# Editing an antibody Fv against a DUF3791 domain

A phenylalanine lay between both antibody chains at a mostly helical, aspartate-rich site on the target, a DUF3791 domain-containing protein from Muribaculum. All structures and binding effects described here were computed, and none was measured.

Target sequence: MNTKLKKIGELLNICRKNRGLTQEEVGSMIGVQKAMVSKVENGLCVNFDTISRIAAALEVEPMVELKPVKKADKNIIDYVMTAIIEFAKRHRLTIKEASNYLNRFKGIDFLMEFYDVEHTLSFNDCVDDLTVVCQNNGGEIR

Starting design: VH: EVQLVESGGGLVQPGGSLRLSCAASEFDIDNDLMSWVRQAPGKGLEWVSVIMGSDIIVYADSVKGRFTISRDNSKNTLYLQMNSLRAEDTGVYYCARSNRWTFYYWGQGTLVTVSS VL: DIQMTQSPSSLSASVGDRVTITCQASQDISKRLNWYQQKPGKAPKLLIFDVSNLYTGVPSRFSASGSGTDFTFTISSLQPEDIATYYCHQSHLLKTTFGQGTRLEIK

In silico complex, binder last:
Amino acid sequence: MNTKLKKIGELLNICRKNRGLTQEEVGSMIGVQKAMVSKVENGLCVNFDTISRIAAALEVEPMVELKPVKKADKNIIDYVMTAIIEFAKRHRLTIKEASNYLNRFKGIDFLMEFYDVEHTLSFNDCVDDLTVVCQNNGGEIR
Amino acid sequence: EVQLVESGGGLVQPGGSLRLSCAASEFDIDNDLMSWVRQAPGKGLEWVSVIMGSDIIVYADSVKGRFTISRDNSKNTLYLQMNSLRAEDTGVYYCARSNRWTFYYWGQGTLVTVSS
Amino acid sequence: DIQMTQSPSSLSASVGDRVTITCQASQDISKRLNWYQQKPGKAPKLLIFDVSNLYTGVPSRFSASGSGTDFTFTISSLQPEDIATYYCHQSHLLKTTFGQGTRLEIK
């Protein structure tokens, strides 16, 4: 689930309640059922048009900011693949086992988020960080 | 002006629990790395835990399994649930805002005393 | 874990003196070293990050240098308000660690 959609939904819920409106009333203002307003407020709707229409009915405007995401370019992909190989070597896993483990326990997410720092470390140090991240996020490999 | 205000400290017996709060203002806590750092009386600084933007969480070995870091973005508040407290957990607990472990802003701290 | 060792543990100096504190890492931490000032009864404050970059509002009498395992922090002309404990801090690994601190007093 996208945490940004959940935050937008929570803010819209607050705006609606501050105006003393029900979900049914907001839905009627934009031609949707109460259930759709509920989905948006719970972060379960990815339709930006629907989000914008609810916001407009509540006299607010959603601010859209495009932040650079770390796209999986060739350098990042190569780094992540090498990190998986080194993690597998350290912990005596197959590459498939290491990949599944790192993906499951937020290791890949960590590498993608902190690539600009982690790729400057030795792979021994990077694997130290990955081991710690995974252990703290449900993994059992020390 | 950025402000971090810790609360919830106090006196507790070994084995007890406390919940620390850190209310943030002038920035959204989900945009930064938020950490707890502690300092035993007369001693140096010890990092305790961090929560990252993707809800990746890391604990120091000394507290892992006993402490839980969390945040409530709607209240712009960071929490530290401390269970199974020990005497060595005694100290001032600082909430700190960071960019990859460089702690740019610190609250004034809240005192936790674990005493039998 | 990376251990950070500061020298000296304490020192006394006069106003106007040049003060130098060293910090040694147990392994190469490249340039991922920071310096904090903690005045008595107060929270720490960031002074210098990534070896030599002064944080916003930090007086120019503070400086630092180093790389790898050996790092140096300098106050060029000590002022009375510089009474504090100073900490080095490695941000190289996720398990970040601090030096034991150097207490600085005015004679």

Numbering is sequential along each chain. Binder residues are marked VH or VL, and unmarked residues belong to the target.

In the starting model, that phenylalanine, Phe110, touched VH Met52, VH Ile56 and VL Leu94, while nearby Phe114 met VH Leu33, VH Met52 and VH Arg100. CDR-H2 and adjacent residues made backbone hydrogen bonds to Lys106, Asn136 and Asn137, and CDR-L3 lay along Leu121, Asp125, Asp129 and Val132. Each trial was made on the best design so far and compared with it.

## 1. VH Ile56 to Val

With VH Ile56 changed to Val, predicted affinity for the target fell, and the edit was dropped. In CDR-H2, the isoleucine had rested against Lys106, Asp109 and Phe110. Valine, one carbon smaller, kept Lys106 and Phe110 but exchanged Asp109 for Val133. The binder shifted, and VH Ser54 gained a backbone hydrogen bond to Glu113. The altered seating may have been the cost, although these contacts offered no clear explanation.

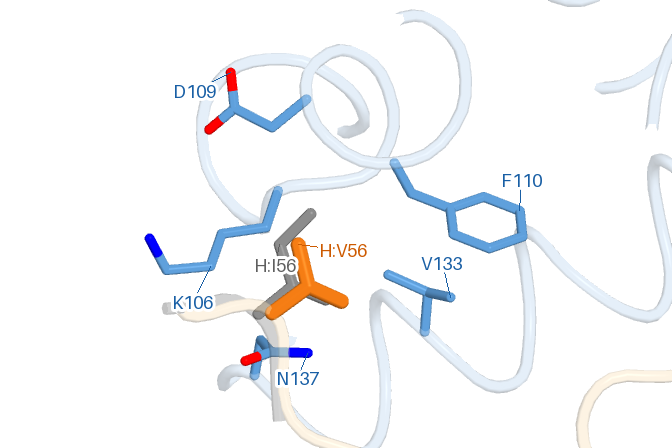
VH Ile56 to Val near Lys106, Asp109, Phe110, Val133 and Asn137, with the old side chain gray, the new one orange and target residues blue. Dashes in these pictures mark polar contacts in a single prediction; a bond that most other predictions lack is treated as absent in the text.

## 2. VL Leu94 to Arg and VL Lys95 to Trp

After VL Leu94 to Arg and VL Lys95 to Trp, the complex was predicted to form less readily, so neither edit was kept. The CDR-L3 leucine had touched Phe110 and Asp129, with a backbone hydrogen bond to the latter. Arginine gave up Phe110 and that bond for salt bridges with Asp125, Asp128 and Asp129. Tryptophan retained the lysine's contact with Val132 and added Phe110 and Val133.

The pose moved, separating VH Met52 from Phe110, VH Arg100 from Val117 and VL Gln27 from Asp125. The new charge pairs apparently did not offset this disruption, which could not be assigned to either edit alone.

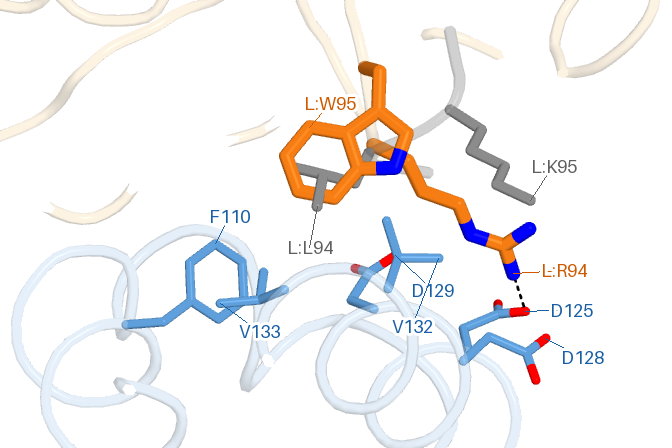
VL Leu94 to Arg and VL Lys95 to Trp, with Phe110, Asp125, Asp128, Asp129, Val132 and Val133.

## 3. VH Tyr59 to Asp

VH Tyr59 to Asp destabilized the modelled complex and was discarded. Both residues at this CDR-H2 position made a backbone hydrogen bond to Asn136, so the contacts did not explain the loss. Possibly the ring supported the local structure, or an added negative charge was unwelcome near an acidic surface.

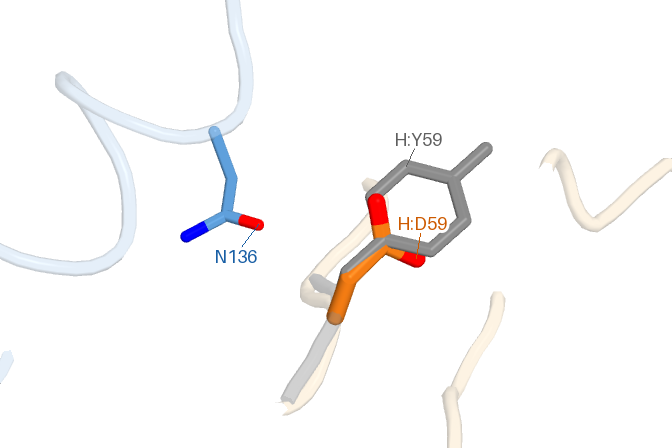
VH Tyr59 to Asp beside Asn136.

## 4. VH Leu33 to Met and VL His92 to Met

Predicted binding deteriorated sharply after VH Leu33 to Met and VL His92 to Met, and the starting design remained in place. The leucine, in CDR-H1, had lain against Phe114. The histidine, in CDR-L3, had touched Leu121 and hydrogen-bonded to Asp125. No reliable arrangement of the edited complex emerged, leaving its contacts unknown. Methionine has neither leucine's branched shape nor histidine's polar ring, so either edit could have been responsible.

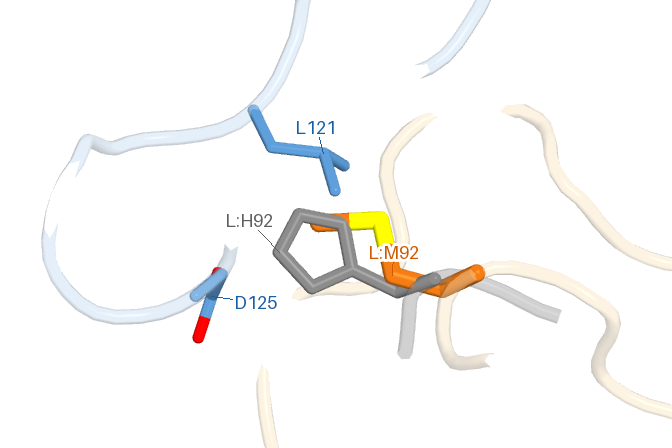
VL His92 to Met, with Leu121 and Asp125.

## 5. VL Leu93 to Arg

Carrying VL Leu93 to Arg, the binder was predicted to engage the target more readily, and it became the best design so far. The CDR-L3 leucine had only pressed against Asp125, a poor chemical match for a hydrocarbon side chain. Arginine formed salt bridges with Asp125 and Asp129, hydrogen-bonded to the Asp125 backbone and also lay against Leu121. Its long stem and positive tip probably suited this boundary between nonpolar and acidic surface.

Elsewhere, VH Lys64 gained a hydrogen bond to Gln135, and VH Arg100 gained one to the Glu113 backbone while leaving Val117. VL Gln27 and VL His92 lost their hydrogen bonds to Asp125.

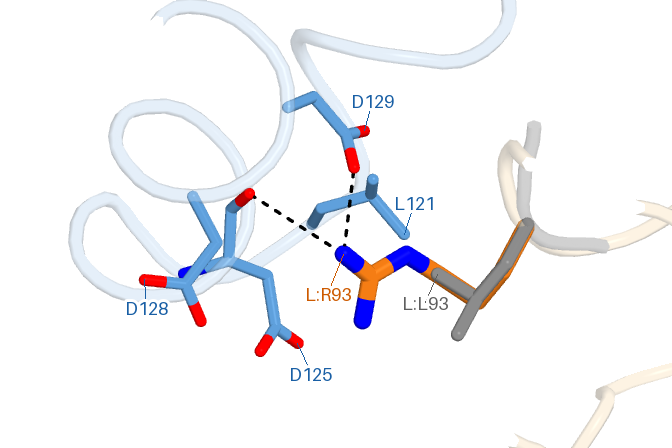
VL Leu93 to Arg among Leu121, Asp125, Asp128 and Asp129.

## 6. VL Phe49 to Ile and VL Arg93 to Lys

With VL Phe49 to Ile and VL Arg93 to Lys included, the binder was predicted to fall far short of the best design so far, and both edits were rejected. Framework position VL 49 had no lasting target contact before or after. Lysine formed salt bridges with Asp125 and Asp128 but lost Asp129, Leu121 and the bond to the Asp125 backbone. The pose shifted, and the recently gained hydrogen bonds of VH Lys64 and VH Arg100 disappeared. Arginine's broad guanidinium group may have mattered beyond its charge, though the framework edit could also have done harm.

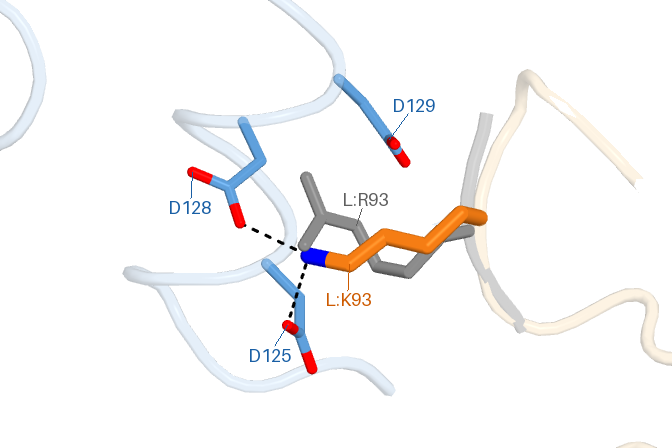
VL Arg93 to Lys, with Asp125, Asp128 and Asp129.

## 7. VL Arg32 to Asn

When the binder carried VL Arg32 to Asn, its computed affinity fell steeply, so the arginine stayed. In the best design so far, this CDR-L1 residue lay on Val117 and hydrogen-bonded to Thr120. Asparagine held no persistent target contact, probably because it was too short. The binder also moved, and VH Arg100 lost both Phe114 and its bond to the Glu113 backbone.

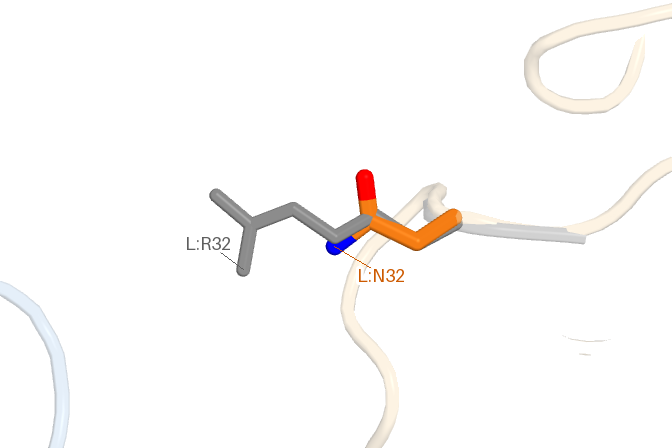
VL Arg32 to Asn, with no target residue near enough to be drawn.

## 8. VL Tyr55 to His

Following VL Tyr55 to His, the complex was expected to form about as readily as before, and the edit was not adopted. Neither ring maintained contact with the target, which was consistent with this CDR-L2 position lying outside the interface.

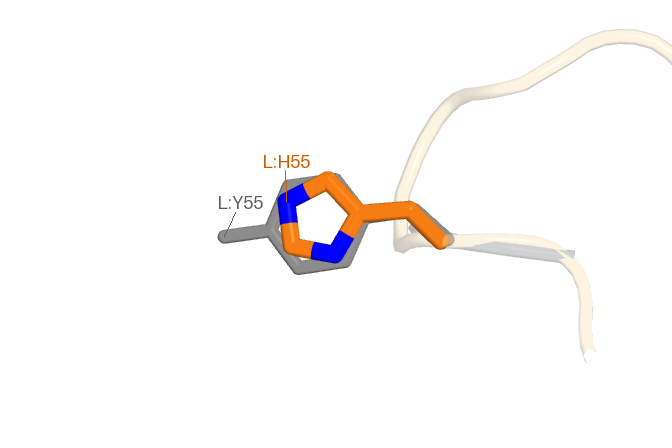
VL Tyr55 to His, with no target residue within drawing range.

## 9. VH Val58 to Leu

VH Val58 to Leu left the predicted stability of the complex essentially unchanged and was not carried forward. The CDR-H2 valine had only grazed Val132, Val133 and Asn136, whereas the longer leucine settled against Val133 and Asn136. However, VL Leu94 and VL Lys95 lost Val132, and VH Lys64 lost its bond to Gln135. The gains and losses may have cancelled.

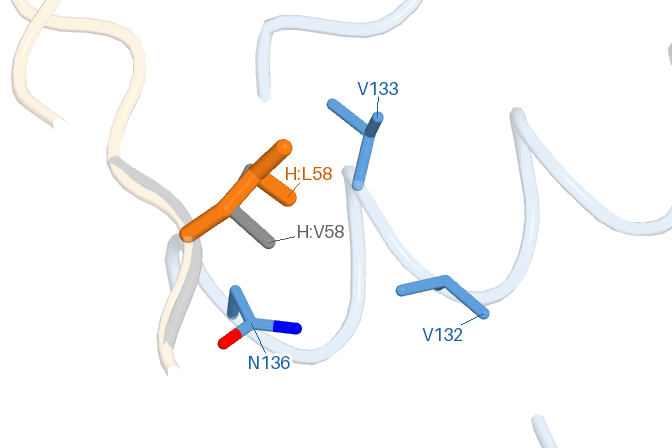
VH Val58 to Leu next to Val132, Val133 and Asn136.

## 10. VH Asp55 to Tyr

Modelled binding deteriorated after VH Asp55 to Tyr, and the aspartate was retained. Both side chains at this CDR-H2 position only brushed Lys106 and Asn137, so the ring found no new surface to cover, and the pose shifted. These faint contacts did not account for the result. Aspartate may have helped shape the loop or weakly attracted Lys106.

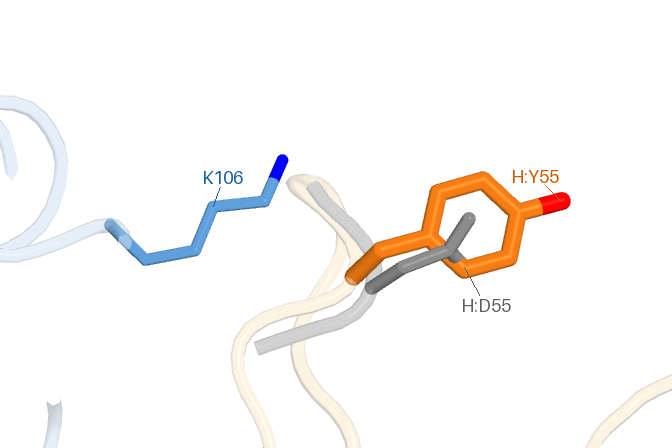
VH Asp55 to Tyr near Lys106.

## 11. VH Met52 to Ala

Bearing VH Met52 to Ala, the binder was predicted to hold the target much as before, and the edit was set aside. The CDR-H2 methionine had covered Phe110 and Phe114, while alanine merely skimmed Glu113. The pose adjusted, with VH Arg100 meeting Asp116 and releasing the Glu113 backbone. Either the methionine contributed less than its central location suggested, or the adjustment compensated for its removal.

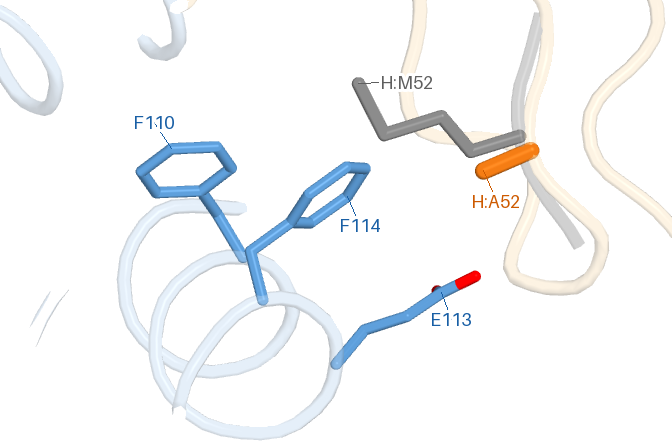
VH Met52 to Ala, with Phe110, Glu113 and Phe114.

## 12. VH Gly53 to Lys and VH Trp101 to Tyr

With VH Gly53 to Lys and VH Trp101 to Tyr included, the binder was predicted to outperform the best design so far, and both edits were carried forward. The CDR-H2 glycine had scarcely reached Glu113. Lysine lay against that residue and made a backbone hydrogen bond to it, and VH Ser54 gained such a bond too. In CDR-H3, the tryptophan had grazed Phe114, and tyrosine made no sustained contact.

A closer fit around Glu113 was a plausible source of the gain. The positive charge may also have helped, although no salt bridge appeared. Neither edit was tested separately.

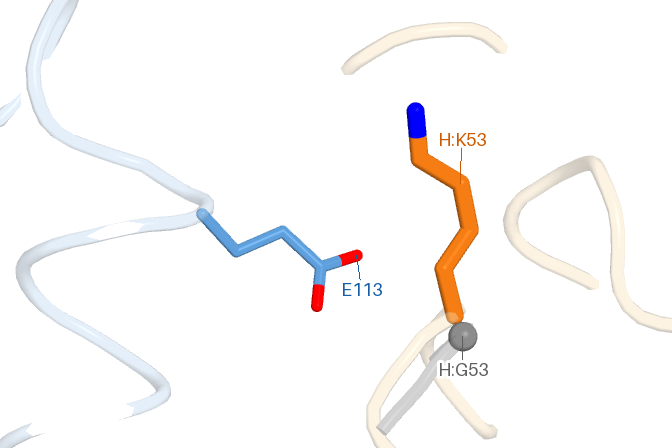
VH Gly53 to Lys beside Glu113.

## 13. VL Arg32 to Tyr

Once VL Arg32 was changed to Tyr, predicted affinity dropped heavily, and the edit was rejected. Tyrosine preserved the contact with Val117 but not the hydrogen bond to Thr120, and the pose shifted. Together with the asparagine result, this suggested that neither a short polar group nor aromatic bulk could replace arginine's combination of reach, charge and hydrogen bonding.

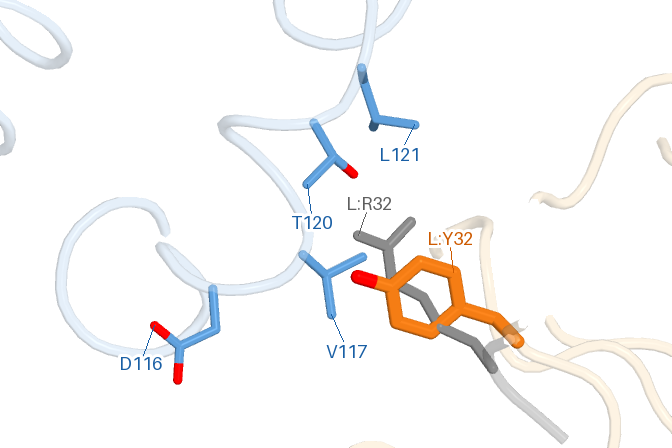
VL Arg32 to Tyr, with Asp116, Val117, Thr120 and Leu121.

## 14. VH Ile56 to Val

On the updated binder, VH Ile56 to Val was predicted to make the complex form more readily, and it was kept. This time valine preserved the isoleucine's contacts with Lys106, Asp109 and Phe110. VH Ser54 came to rest against Asp109 and gave up its backbone hydrogen bond to Lys106.

The same edit had lowered predicted affinity in trial 1, where it moved the binder and lost Asp109. The edits adopted since, perhaps especially nearby VH Lys53, may have steadied the loop enough for a smaller side chain to fit well.

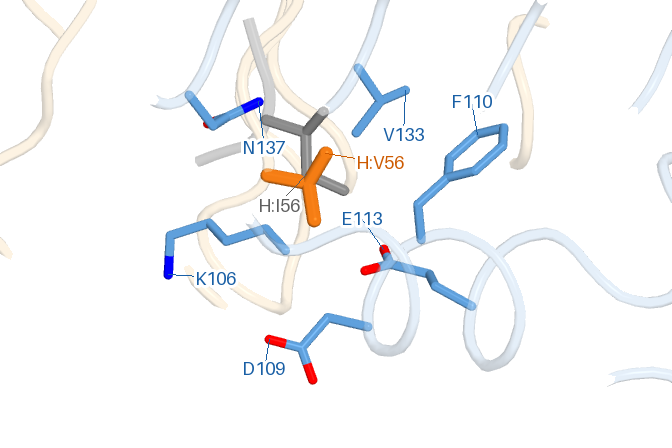
VH Ile56 to Val among Lys106, Asp109, Phe110, Glu113, Val133 and Asn137.

## 15. VH Val56 to Trp

VH Val56 to Trp strongly destabilized the predicted complex, so the valine remained. Tryptophan kept Lys106, Asp109 and Phe110, reached Phe114 and hydrogen-bonded to Glu113, while VH Ser54 regained its bond to Lys106. However, VH Met52 lost Phe110, and VH Lys53 lost both its packing and its backbone bond with Glu113. The large ring probably made its extra contacts by crowding out its neighbors.

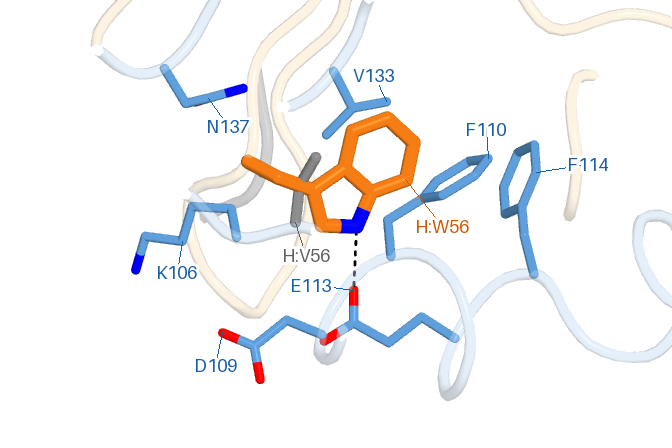
VH Val56 to Trp, with Lys106, Asp109, Phe110, Glu113, Phe114, Val133 and Asn137.

## The final design and what the target favored

The best design overall came from trial 14 and carried VH Gly53 to Lys, VH Ile56 to Val, VH Trp101 to Tyr and VL Leu93 to Arg. Its interface was modelled with confidence, and its predicted binding was far better than that of the starting design.

Final design: VH: EVQLVESGGGLVQPGGSLRLSCAASEFDIDNDLMSWVRQAPGKGLEWVSVIMKSDVIVYADSVKGRFTISRDNSKNTLYLQMNSLRAEDTGVYYCARSNRYTFYYWGQGTLVTVSS VL: DIQMTQSPSSLSASVGDRVTITCQASQDISKRLNWYQQKPGKAPKLLIFDVSNLYTGVPSRFSASGSGTDFTFTISSLQPEDIATYYCHQSHRLKTTFGQGTRLEIK

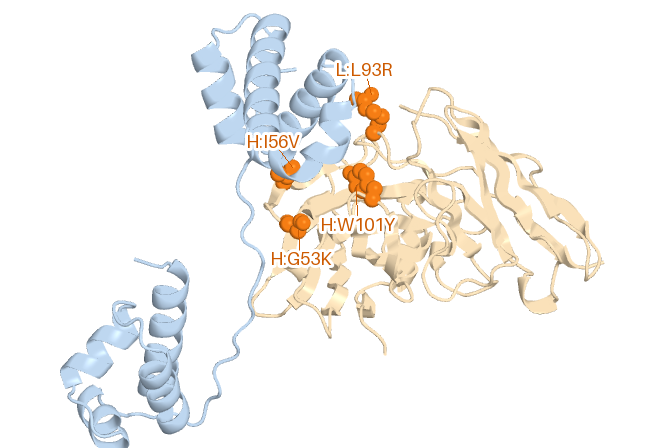
The whole final complex, with the target pale blue, the binder pale orange and side chains that differ from the start as orange spheres.

The predictions favored arginine at VL 93, facing Leu121, Asp125 and Asp129, and at VL 32, reaching Val117 and Thr120. Around Phe110 and Phe114, the best model used moderately sized nonpolar side chains: VH Leu33, VH Val56, VL Leu94 and VH Met52, although the last tolerated alanine. Valine was preferred at VH 56 only after other edits were in place. Polar contacts surrounded this patch, with VH Lys53 and VH Ser54 at Glu113, VH Arg100 forming a salt bridge with Asp116, and backbone bonds from VH Ile57 and VH Tyr59 to Asn137 and Asn136.

The predictions argued against replacing VL Arg32 and against placing tryptophan at VH 56, tyrosine at VH 55 or aspartate at VH 59. Paired trials also cautioned against methionines at VH 33 and VL 92, arginine and tryptophan at VL 94 and VL 95, and lysine at VL 93 with isoleucine at VL 49. Overall, they favored matching the target's acidic residues while preserving the packing on its phenylalanines, and extra contacts alone did not ensure better predicted binding.